# Mutating a nanobody against a helix-turn-helix protein

The target is a helix-turn-helix domain-containing protein from Actinomycetes, possibly just one domain of it.

Target sequence: MLEQQYTPAEAAKIARRHVVTIRRDLVDKTLHGTQRVDGGRWLISEGCLSAYMAGAKCAHQAVTNVTPLRRSA

Starting nanobody: QVQLVESGGGLVQAGGSLRLSCTASGYISLDYYVAWYRQAPGKERELVAAIFNRRTTVYADSVKGRFTISRDNTKNTVSLQMDSLKPEDTAVYYCNALYRSDDSGGSDFFWGQGTQVTVSS

This is the structural model for those sequences.
Amino acid sequence: MLEQQYTPAEAAKIARRHVVTIRRDLVDKTLHGTQRVDGGRWLISEGCLSAYMAGAKCAHQAVTNVTPLRRSA
Amino acid sequence: QVQLVESGGGLVQAGGSLRLSCTASGYISLDYYVAWYRQAPGKERELVAAIFNRRTTVYADSVKGRFTISRDNTKNTVSLQMDSLKPEDTAVYYCNALYRSDDSGGSDFFWGQGTQVTVSS
Repeated sequence: MLEQQYTPAEAAKIARRHVVTIRRDLVDKTLHGTQRVDGGRWLISEGCLSAYMAGAKCAHQAVTNVTPLRRSA
Repeated sequence: QVQLVESGGGLVQAGGSLRLSCTASGYISLDYYVAWYRQAPGKERELVAAIFNRRTTVYADSVKGRFTISRDNTKNTVSLQMDSLKPEDTAVYYCNALYRSDDSGGSDFFWGQGTQVTVSS
């Protein structure tokens, strides 16, 4: 089924941070979220919120297909 | 007044196991975010484990591999299986749940009163 979506206020309580911090992290993309319209309400998937709580990047932020550096070190 | 009811706490020797359960009083569903927190004397309350609607789980690093959070939607219960217990796990354990009201479209977080877990050496 569809992944549950959370508001910044809910995410703040879940992650135990101020909502201002959550919004800043959304804007600077430390936390992935979506807006239905520019400047509208943020929604955060449970996958991205759980990764944020663990200090990890979620699937929307991960660079999993980055080609390894070709430098000989 | 809505309350979450924790059960399963107690005294156990190091290396032992306990299973905590959280149920909601009344008609509150535990279908959304549910988490276990703990607080030892003189320390801040910390997240132990959480389970989201779609089975995503989060664990504190200190309990990974030893604790397992699970949900039984047929019984409206969230449990925390605690294996390989250590004296450092001694704390009051609290259940915390997100509730969303269909009537007002609002949401709120509820806490239980806590259950004591004591792990002796």

Numbering runs sequentially along each chain, without an antibody scheme. The site on the target includes an N-terminal loop from Leu2 to Tyr6, a helix bearing Glu10, Lys13 and Ile14, the loop residue Arg16, and a helical stretch from Glu46 to Ala54.

Nothing here is measured in the lab: structures and outcomes are all computed predictions. Each variant mutates the incumbent, the best nanobody so far, and is compared with it.

## Tyr32Phe, Arg54Asn and Phe109His

Tyr32 in CDR1 rests on target Gln4, and Phe109 in CDR3 covers target Lys13 and Ile14. Arg54 in CDR2 lies along the target's first three residues and Glu46, hydrogen bonding to the target's Met1 backbone. Changing all three is predicted to be damaging, and the starting design stays. No reliable complex emerges, so contacts cannot identify the cause.

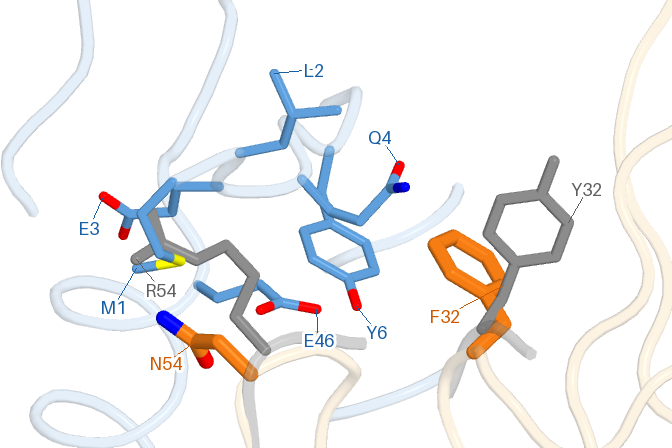
Arg54Asn and Tyr32Phe near target Met1 to Gln4, Tyr6 and Glu46, with old side chains gray, new ones orange and target residues blue. These views use one predicted model apiece and draw its polar contacts as dashes; the text goes by what most predictions agree on, which may be fewer bonds.

## Tyr32Phe

Here the only change removes the hydroxyl from the ring on target Gln4. This is predicted to be tolerated, without displacing the incumbent. Phe32 only grazes target Gln4 and Tyr6, and binder Arg54 loses packing on target Met1 and Glu3. The hydroxyl seems dispensable.

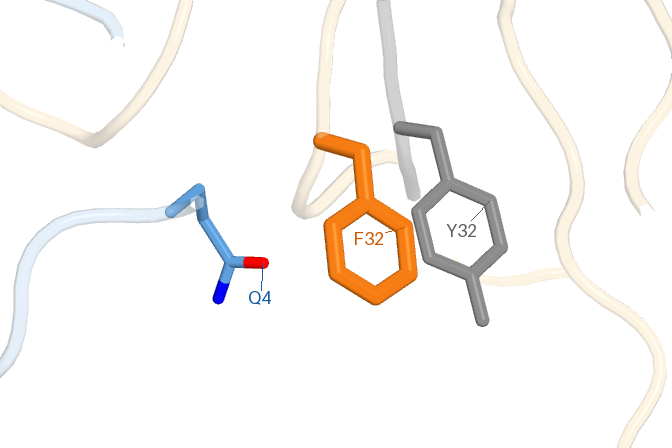
Tyr32Phe beside target Gln4.

## Asn53Ser, Arg54Tyr and Asp102Arg

Asn53 touches target Gln4 and Arg54 follows the target's N terminus, and both make backbone hydrogen bonds to target Glu46. Asp102 in CDR3 has no lasting contact. The combination is predicted to be advantageous and becomes the incumbent.

Ser53 adds hydrogen bonds to target Glu46 and the Gln4 backbone, while Tyr54 keeps its backbone bond and lies against target Met1 and Glu3. A short hydroxyl side chain may suit this polar spot, though no mutation is isolated.

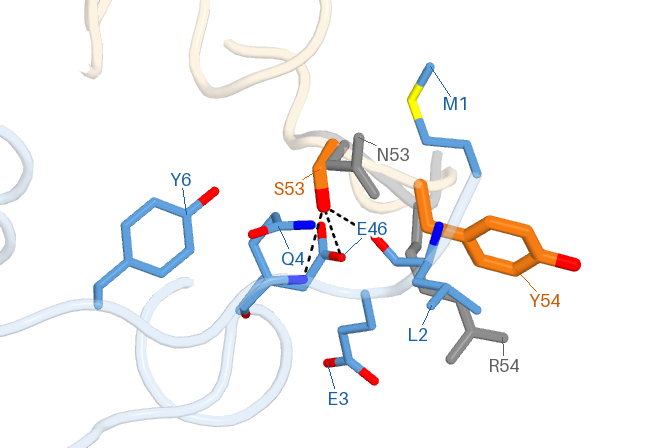
Arg54Tyr and Asn53Ser with target Met1 to Gln4, Tyr6 and Glu46.

## Tyr32His and Arg55Asn

Tyr32 still leans on target Gln4, while Arg55 in CDR2 has no regular partner. The pair is advantageous in the prediction and is carried forward.

His32 hydrogen bonds to target Gln4, and Asn55 brushes target Glu46. Binder Tyr54 and Arg100 gain packing on Gln4, while binder Leu98 and Phe109 lose it on target Glu10. A closer fit around the glutamine may outweigh those losses.

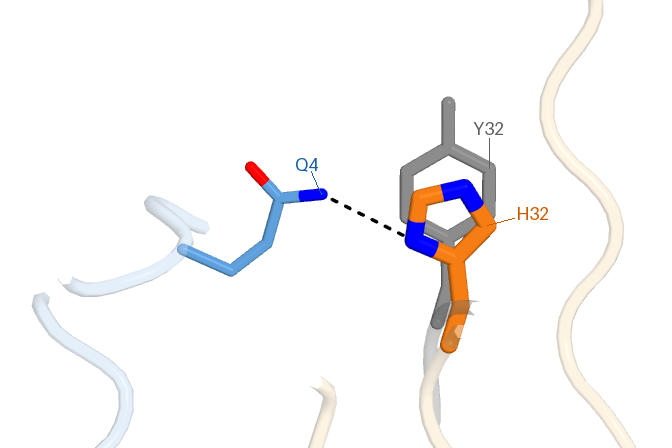
Tyr32His beside target Gln4.

## Tyr33Pro

Tyr33 in CDR1 sits against target Ile14. Proline here is predicted to be damaging, so tyrosine stays. The complex cannot be placed confidently. Proline removes both the aromatic surface and a backbone NH, and could distort the loop too.

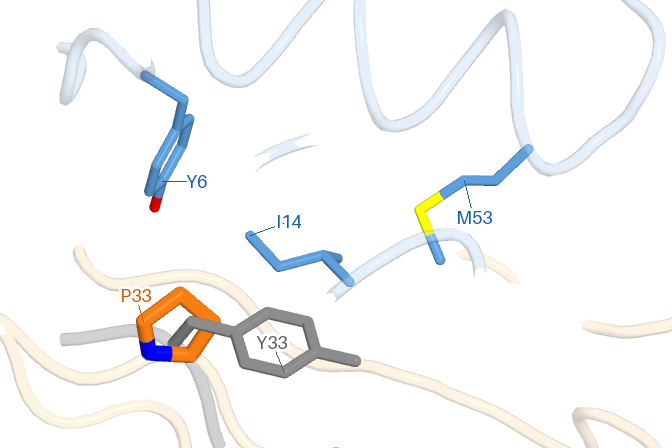
Tyr33Pro with target Tyr6, Ile14 and Met53.

## Ser29Asn, His32Phe and Phe109Val

Ser29 in CDR1 makes no persistent contact, His32 hydrogen bonds to target Gln4, and Phe109 spans target Lys13 and Ile14. Predicted to be advantageous, this variant takes over as incumbent.

Asn29 stays free, Phe32 rests on target Gln4, and Val109 keeps only target Lys13. Binder Ser107 gains a backbone hydrogen bond to that lysine, binder Leu98 regains target Glu10, and binder Tyr33 replaces Phe52 against target Met53. The smaller valine may let CDR3 settle against the helix, but the credit belongs to the set.

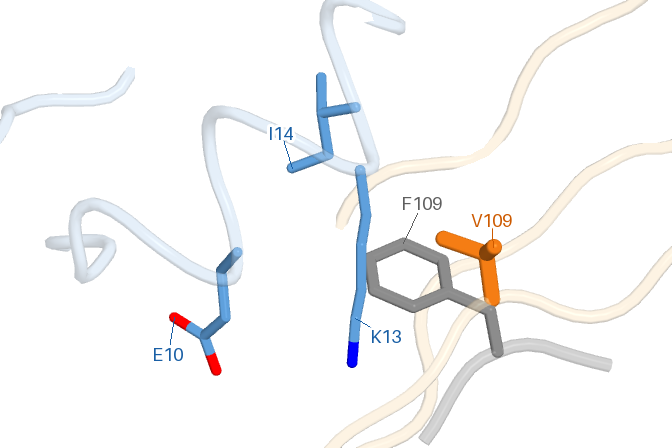
Phe109Val with target Glu10, Lys13 and Ile14.

## Phe52Tyr

Phe52 in CDR2 nestles among target Tyr6, Glu46, Leu49 and Ser50. Adding a single hydroxyl is predicted to be severely damaging, and the incumbent stands. The nanobody docks differently, with Tyr52 against target Glu3. The original pocket probably lacks either room or a hydrogen bonding partner for a buried hydroxyl.

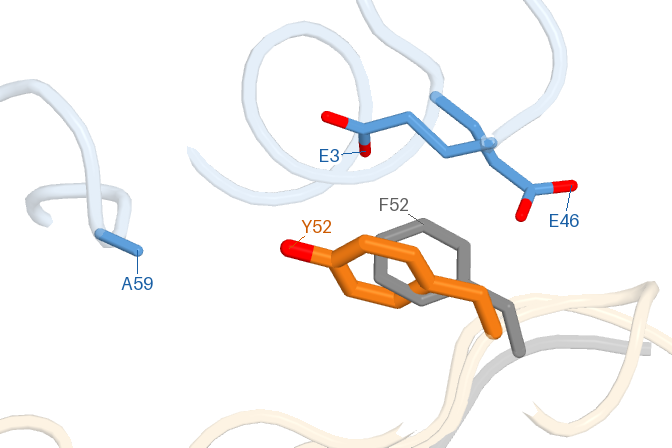
Phe52Tyr with target Glu3, Glu46 and Ala59.

## Phe32His, Ser104Thr and Val109Phe

Phe32 touches target Gln4, Val109 touches target Lys13, and Ser104 in CDR3 has no stable contact. These mutations are predicted to be damaging together and are dropped.

His32 only skims target Gln4, and Thr104 stays free. Phe109 recovers target Ile14, but binder Leu98 and Ser107 lose packing on target Glu10, and binder Tyr33 cedes target Met53 to Phe52. This partly reverses the earlier rearrangement, consistent with a large ring at 109 hindering its neighbors, though the other mutations may contribute.

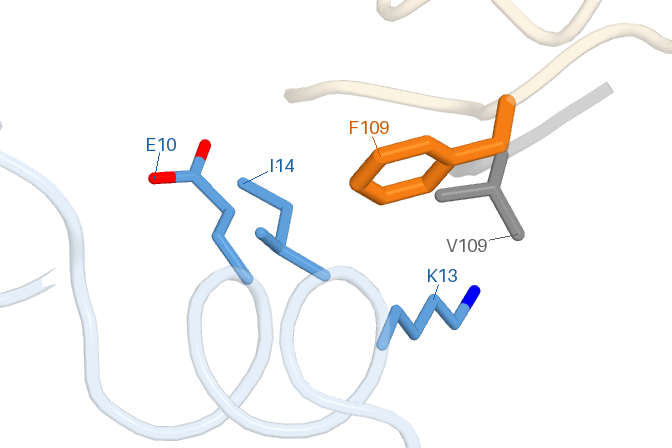
Val109Phe with target Glu10, Lys13 and Ile14.

## Gly106Glu

Gly106 lies in CDR3 with no sustained target contact. Glutamate is predicted to be advantageous and joins the incumbent. It finds no partner either, although binder Leu98 now reaches target Ile14. The contacts do not readily explain the gain. A stiffer loop or distant attraction to target Lys13 and Arg16 is possible.

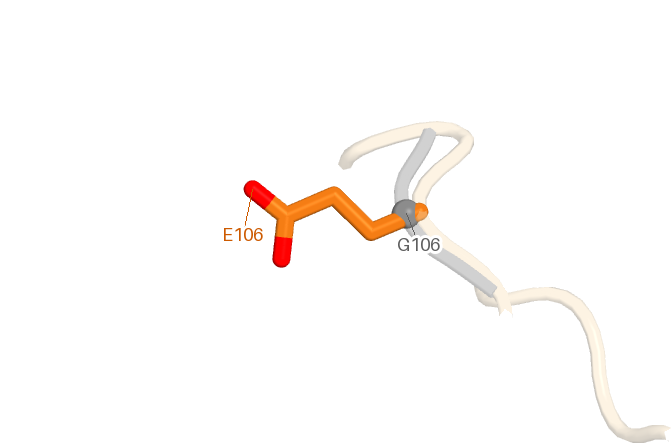
Gly106Glu, with no target residue near enough to draw.

## Ser53Leu, Tyr54Asp and Arg100Gly

Ser53 touches target Gln4, and Tyr54 covers target Leu2 to Gln4 and Glu46. Arg100 in CDR3 forms a salt bridge with target Glu10 and a hydrogen bond to the target's Gln5 backbone. The predicted effect is strongly damaging, and the variant is discarded.

There is no dependable pose to inspect. Leucine may crowd its site, aspartate may repel target Glu3 and Glu46, and glycine may loosen CDR3.

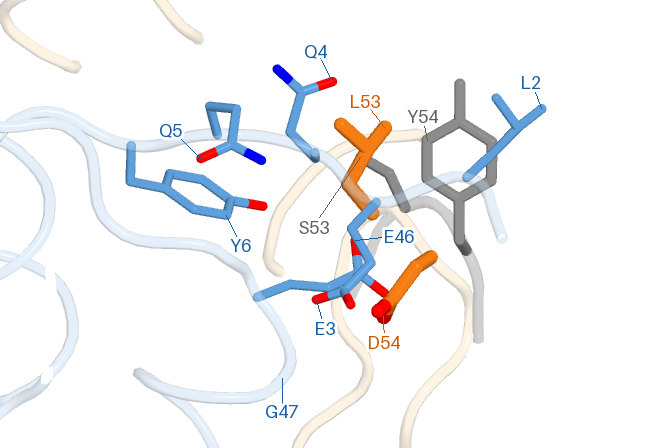
Tyr54Asp and Ser53Leu with target Leu2 to Tyr6, Glu46 and Gly47.

## Asn55Tyr, Thr56Val and Val109Ile

Asn55 brushes target Glu46, while Thr56 in CDR2 holds that residue through packing and both backbone and side-chain hydrogen bonds. Val109 meets target Lys13. This set is predicted to be very damaging, leaving the incumbent in place.

Tyr55 has no lasting contact, Ile109 keeps target Lys13, and Val56 only grazes target Glu46 and Ser50. Binder Ser53 and Tyr54 lose packing on target Gln4, although Ser53 gains a bond to target Glu46. Valine has threonine's shape without its hydroxyl, making the lost bonds at 56 a likely but unproven cause.

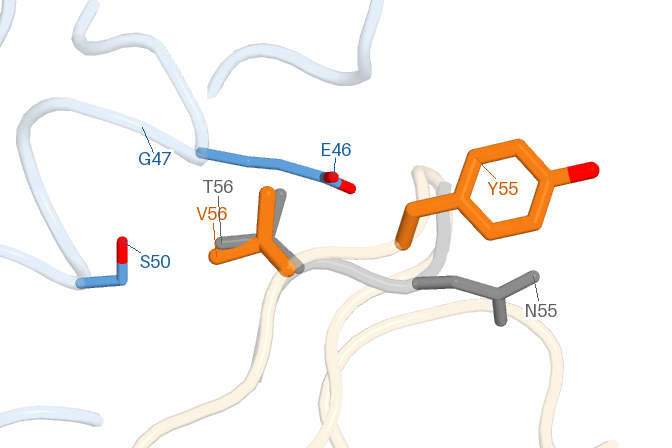
Thr56Val and Asn55Tyr with target Glu46, Gly47 and Ser50.

## Val58Phe

Val58 in CDR2 abuts target Ser50. Phenylalanine alone is predicted to be severely damaging, so valine remains. No convincing complex forms in the model. The target helix probably passes too close to admit a ring.

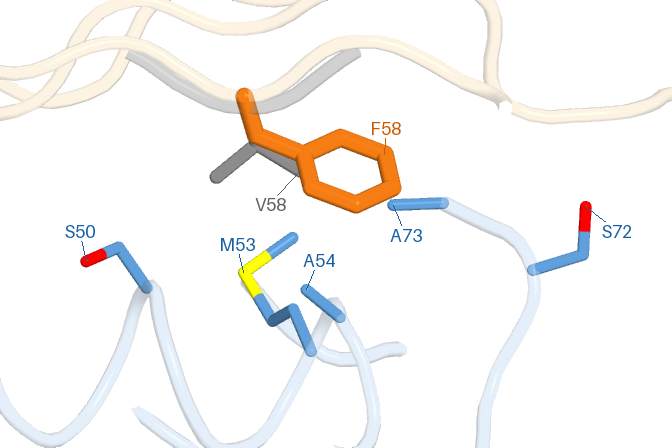
Val58Phe with target Ser50, Met53, Ala54, Ser72 and Ala73.

## Ser53Met, Tyr59Phe and Arg100Tyr

Ser53 rests on target Gln4, Arg100 links target Gln5 and Glu10, and Tyr59 in CDR2 has no steady partner. The variant is predicted to be strongly damaging and is set aside. Its placement is too uncertain to assign contacts. Extra bulk at 53 is again a suspect, as is a rigid ring at 100.

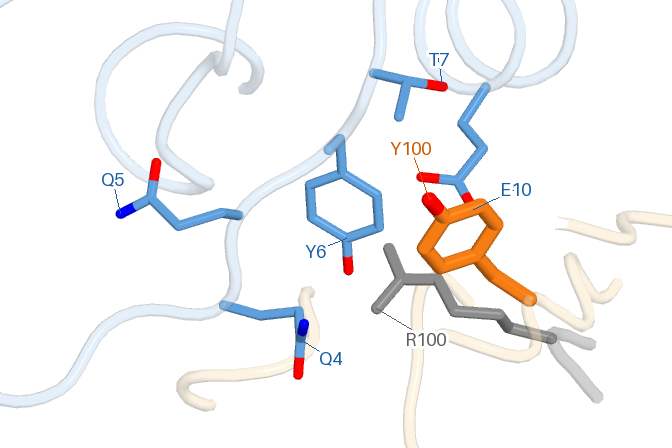
Arg100Tyr with target Gln4 to Thr7 and Glu10.

## Phe32Asn

Phe32 lies against target Gln4. Asparagine is predicted to be tolerated, with no clear change, so the incumbent keeps phenylalanine. Asn32 hydrogen bonds to target Tyr6, binder Ser53 and Arg100 gain bonds to target Gln4, and binder Leu98 loses target Glu10. Polar contacts apparently compensate for lost packing.

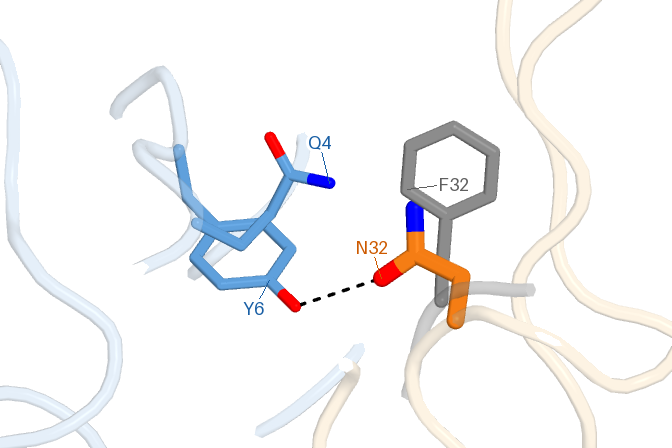
Phe32Asn with target Gln4 and Tyr6.

## Phe32Met, Tyr33Asp and Ser53Gly

Phe32 and Ser53 both touch target Gln4, while Tyr33 covers target Ile14 and Met53. In the prediction these mutations are highly damaging, and none is kept. The binding geometry is unresolved. A carboxylate facing that hydrophobic patch is plausibly costly, and glycine could also slacken CDR2.

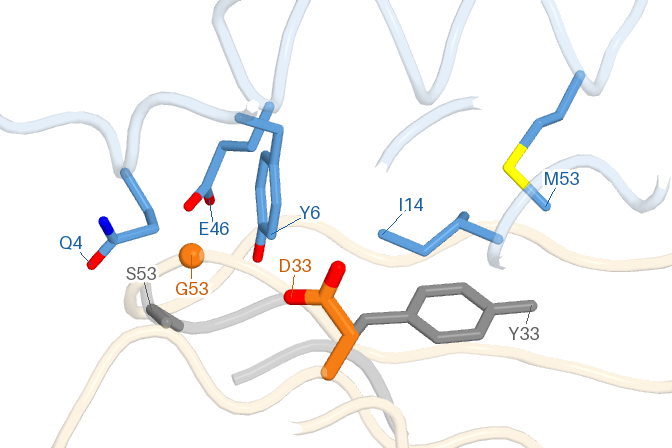
Tyr33Asp and Ser53Gly with target Gln4, Tyr6, Ile14, Glu46 and Met53.

## Tyr59Thr, Arg100Ser and Val109Glu

Tyr59 has no persistent contact, Arg100 bonds to target Gln5 and Glu10, and Val109 touches target Lys13. Together the mutations are predicted to be tolerated, roughly matching the incumbent, which stays.

Thr59 remains free and Ser100 scarcely reaches target Glu10, but Glu109 forms a salt bridge with target Arg16. Binder Phe32 gains target Tyr6 and Glu10, while binder Tyr33, Tyr37 and Leu98 lose target Met53, Arg16 and Tyr6, respectively. Arg100 is replaceable in this setting, perhaps because one salt bridge substitutes for another.

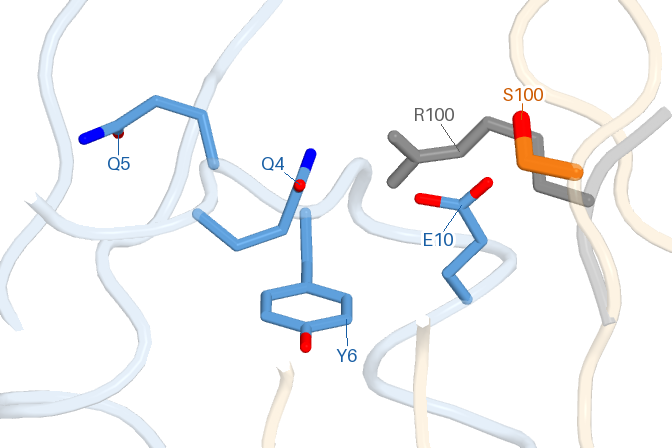
Arg100Ser with target Gln4, Gln5, Tyr6 and Glu10.

## The final design

The best design is the incumbent established by Gly106Glu. It also carries Ser29Asn, Tyr32Phe, Asn53Ser, Arg54Tyr, Arg55Asn, Asp102Arg and Phe109Val. It is predicted to be far better than the start, with a confidently modelled interface.

Final sequence: QVQLVESGGGLVQAGGSLRLSCTASGYINLDFYVAWYRQAPGKERELVAAIFSYNTTVYADSVKGRFTISRDNTKNTVSLQMDSLKPEDTAVYYCNALYRSRDSGESDVFWGQGTQVTVSS

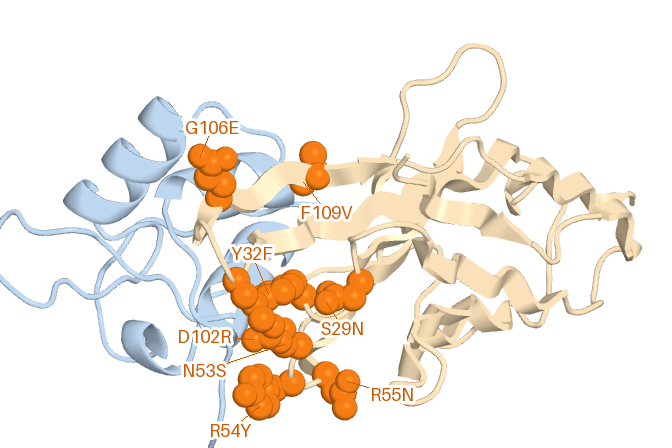
The final complex, with the target pale blue, the binder pale orange and side chains that differ from the start as orange spheres.

## What this target wants from a binder

The predictions favor a closely fitted hydrophobic center. Binder Phe52 sits among target Tyr6, Ile14, Leu49 and Met53, with aromatic Tyr33 and aliphatic Leu98 sharing that surface and compact Val58 against target Ser50.

Around it, they favor hydrogen bonds from CDR2 to target Glu46, with threonine at binder position 56, small polar serine at 53 and tyrosine at 54, although that evidence comes from combined mutations. CDR3 does best with Val109, Glu106 and Arg100 paired to target Glu10, while a variant pairing Glu109 with target Arg16 does about as well. Binder position 32 accepts aromatic or polar side chains.

The clearest things to avoid in the binder are a hydroxyl on the ring at 52, a bulky ring at 58 and proline at 33. Less directly, the predictions disfavor large residues at 53, aspartate at 33 or 54, and losing the hydroxyl at 56.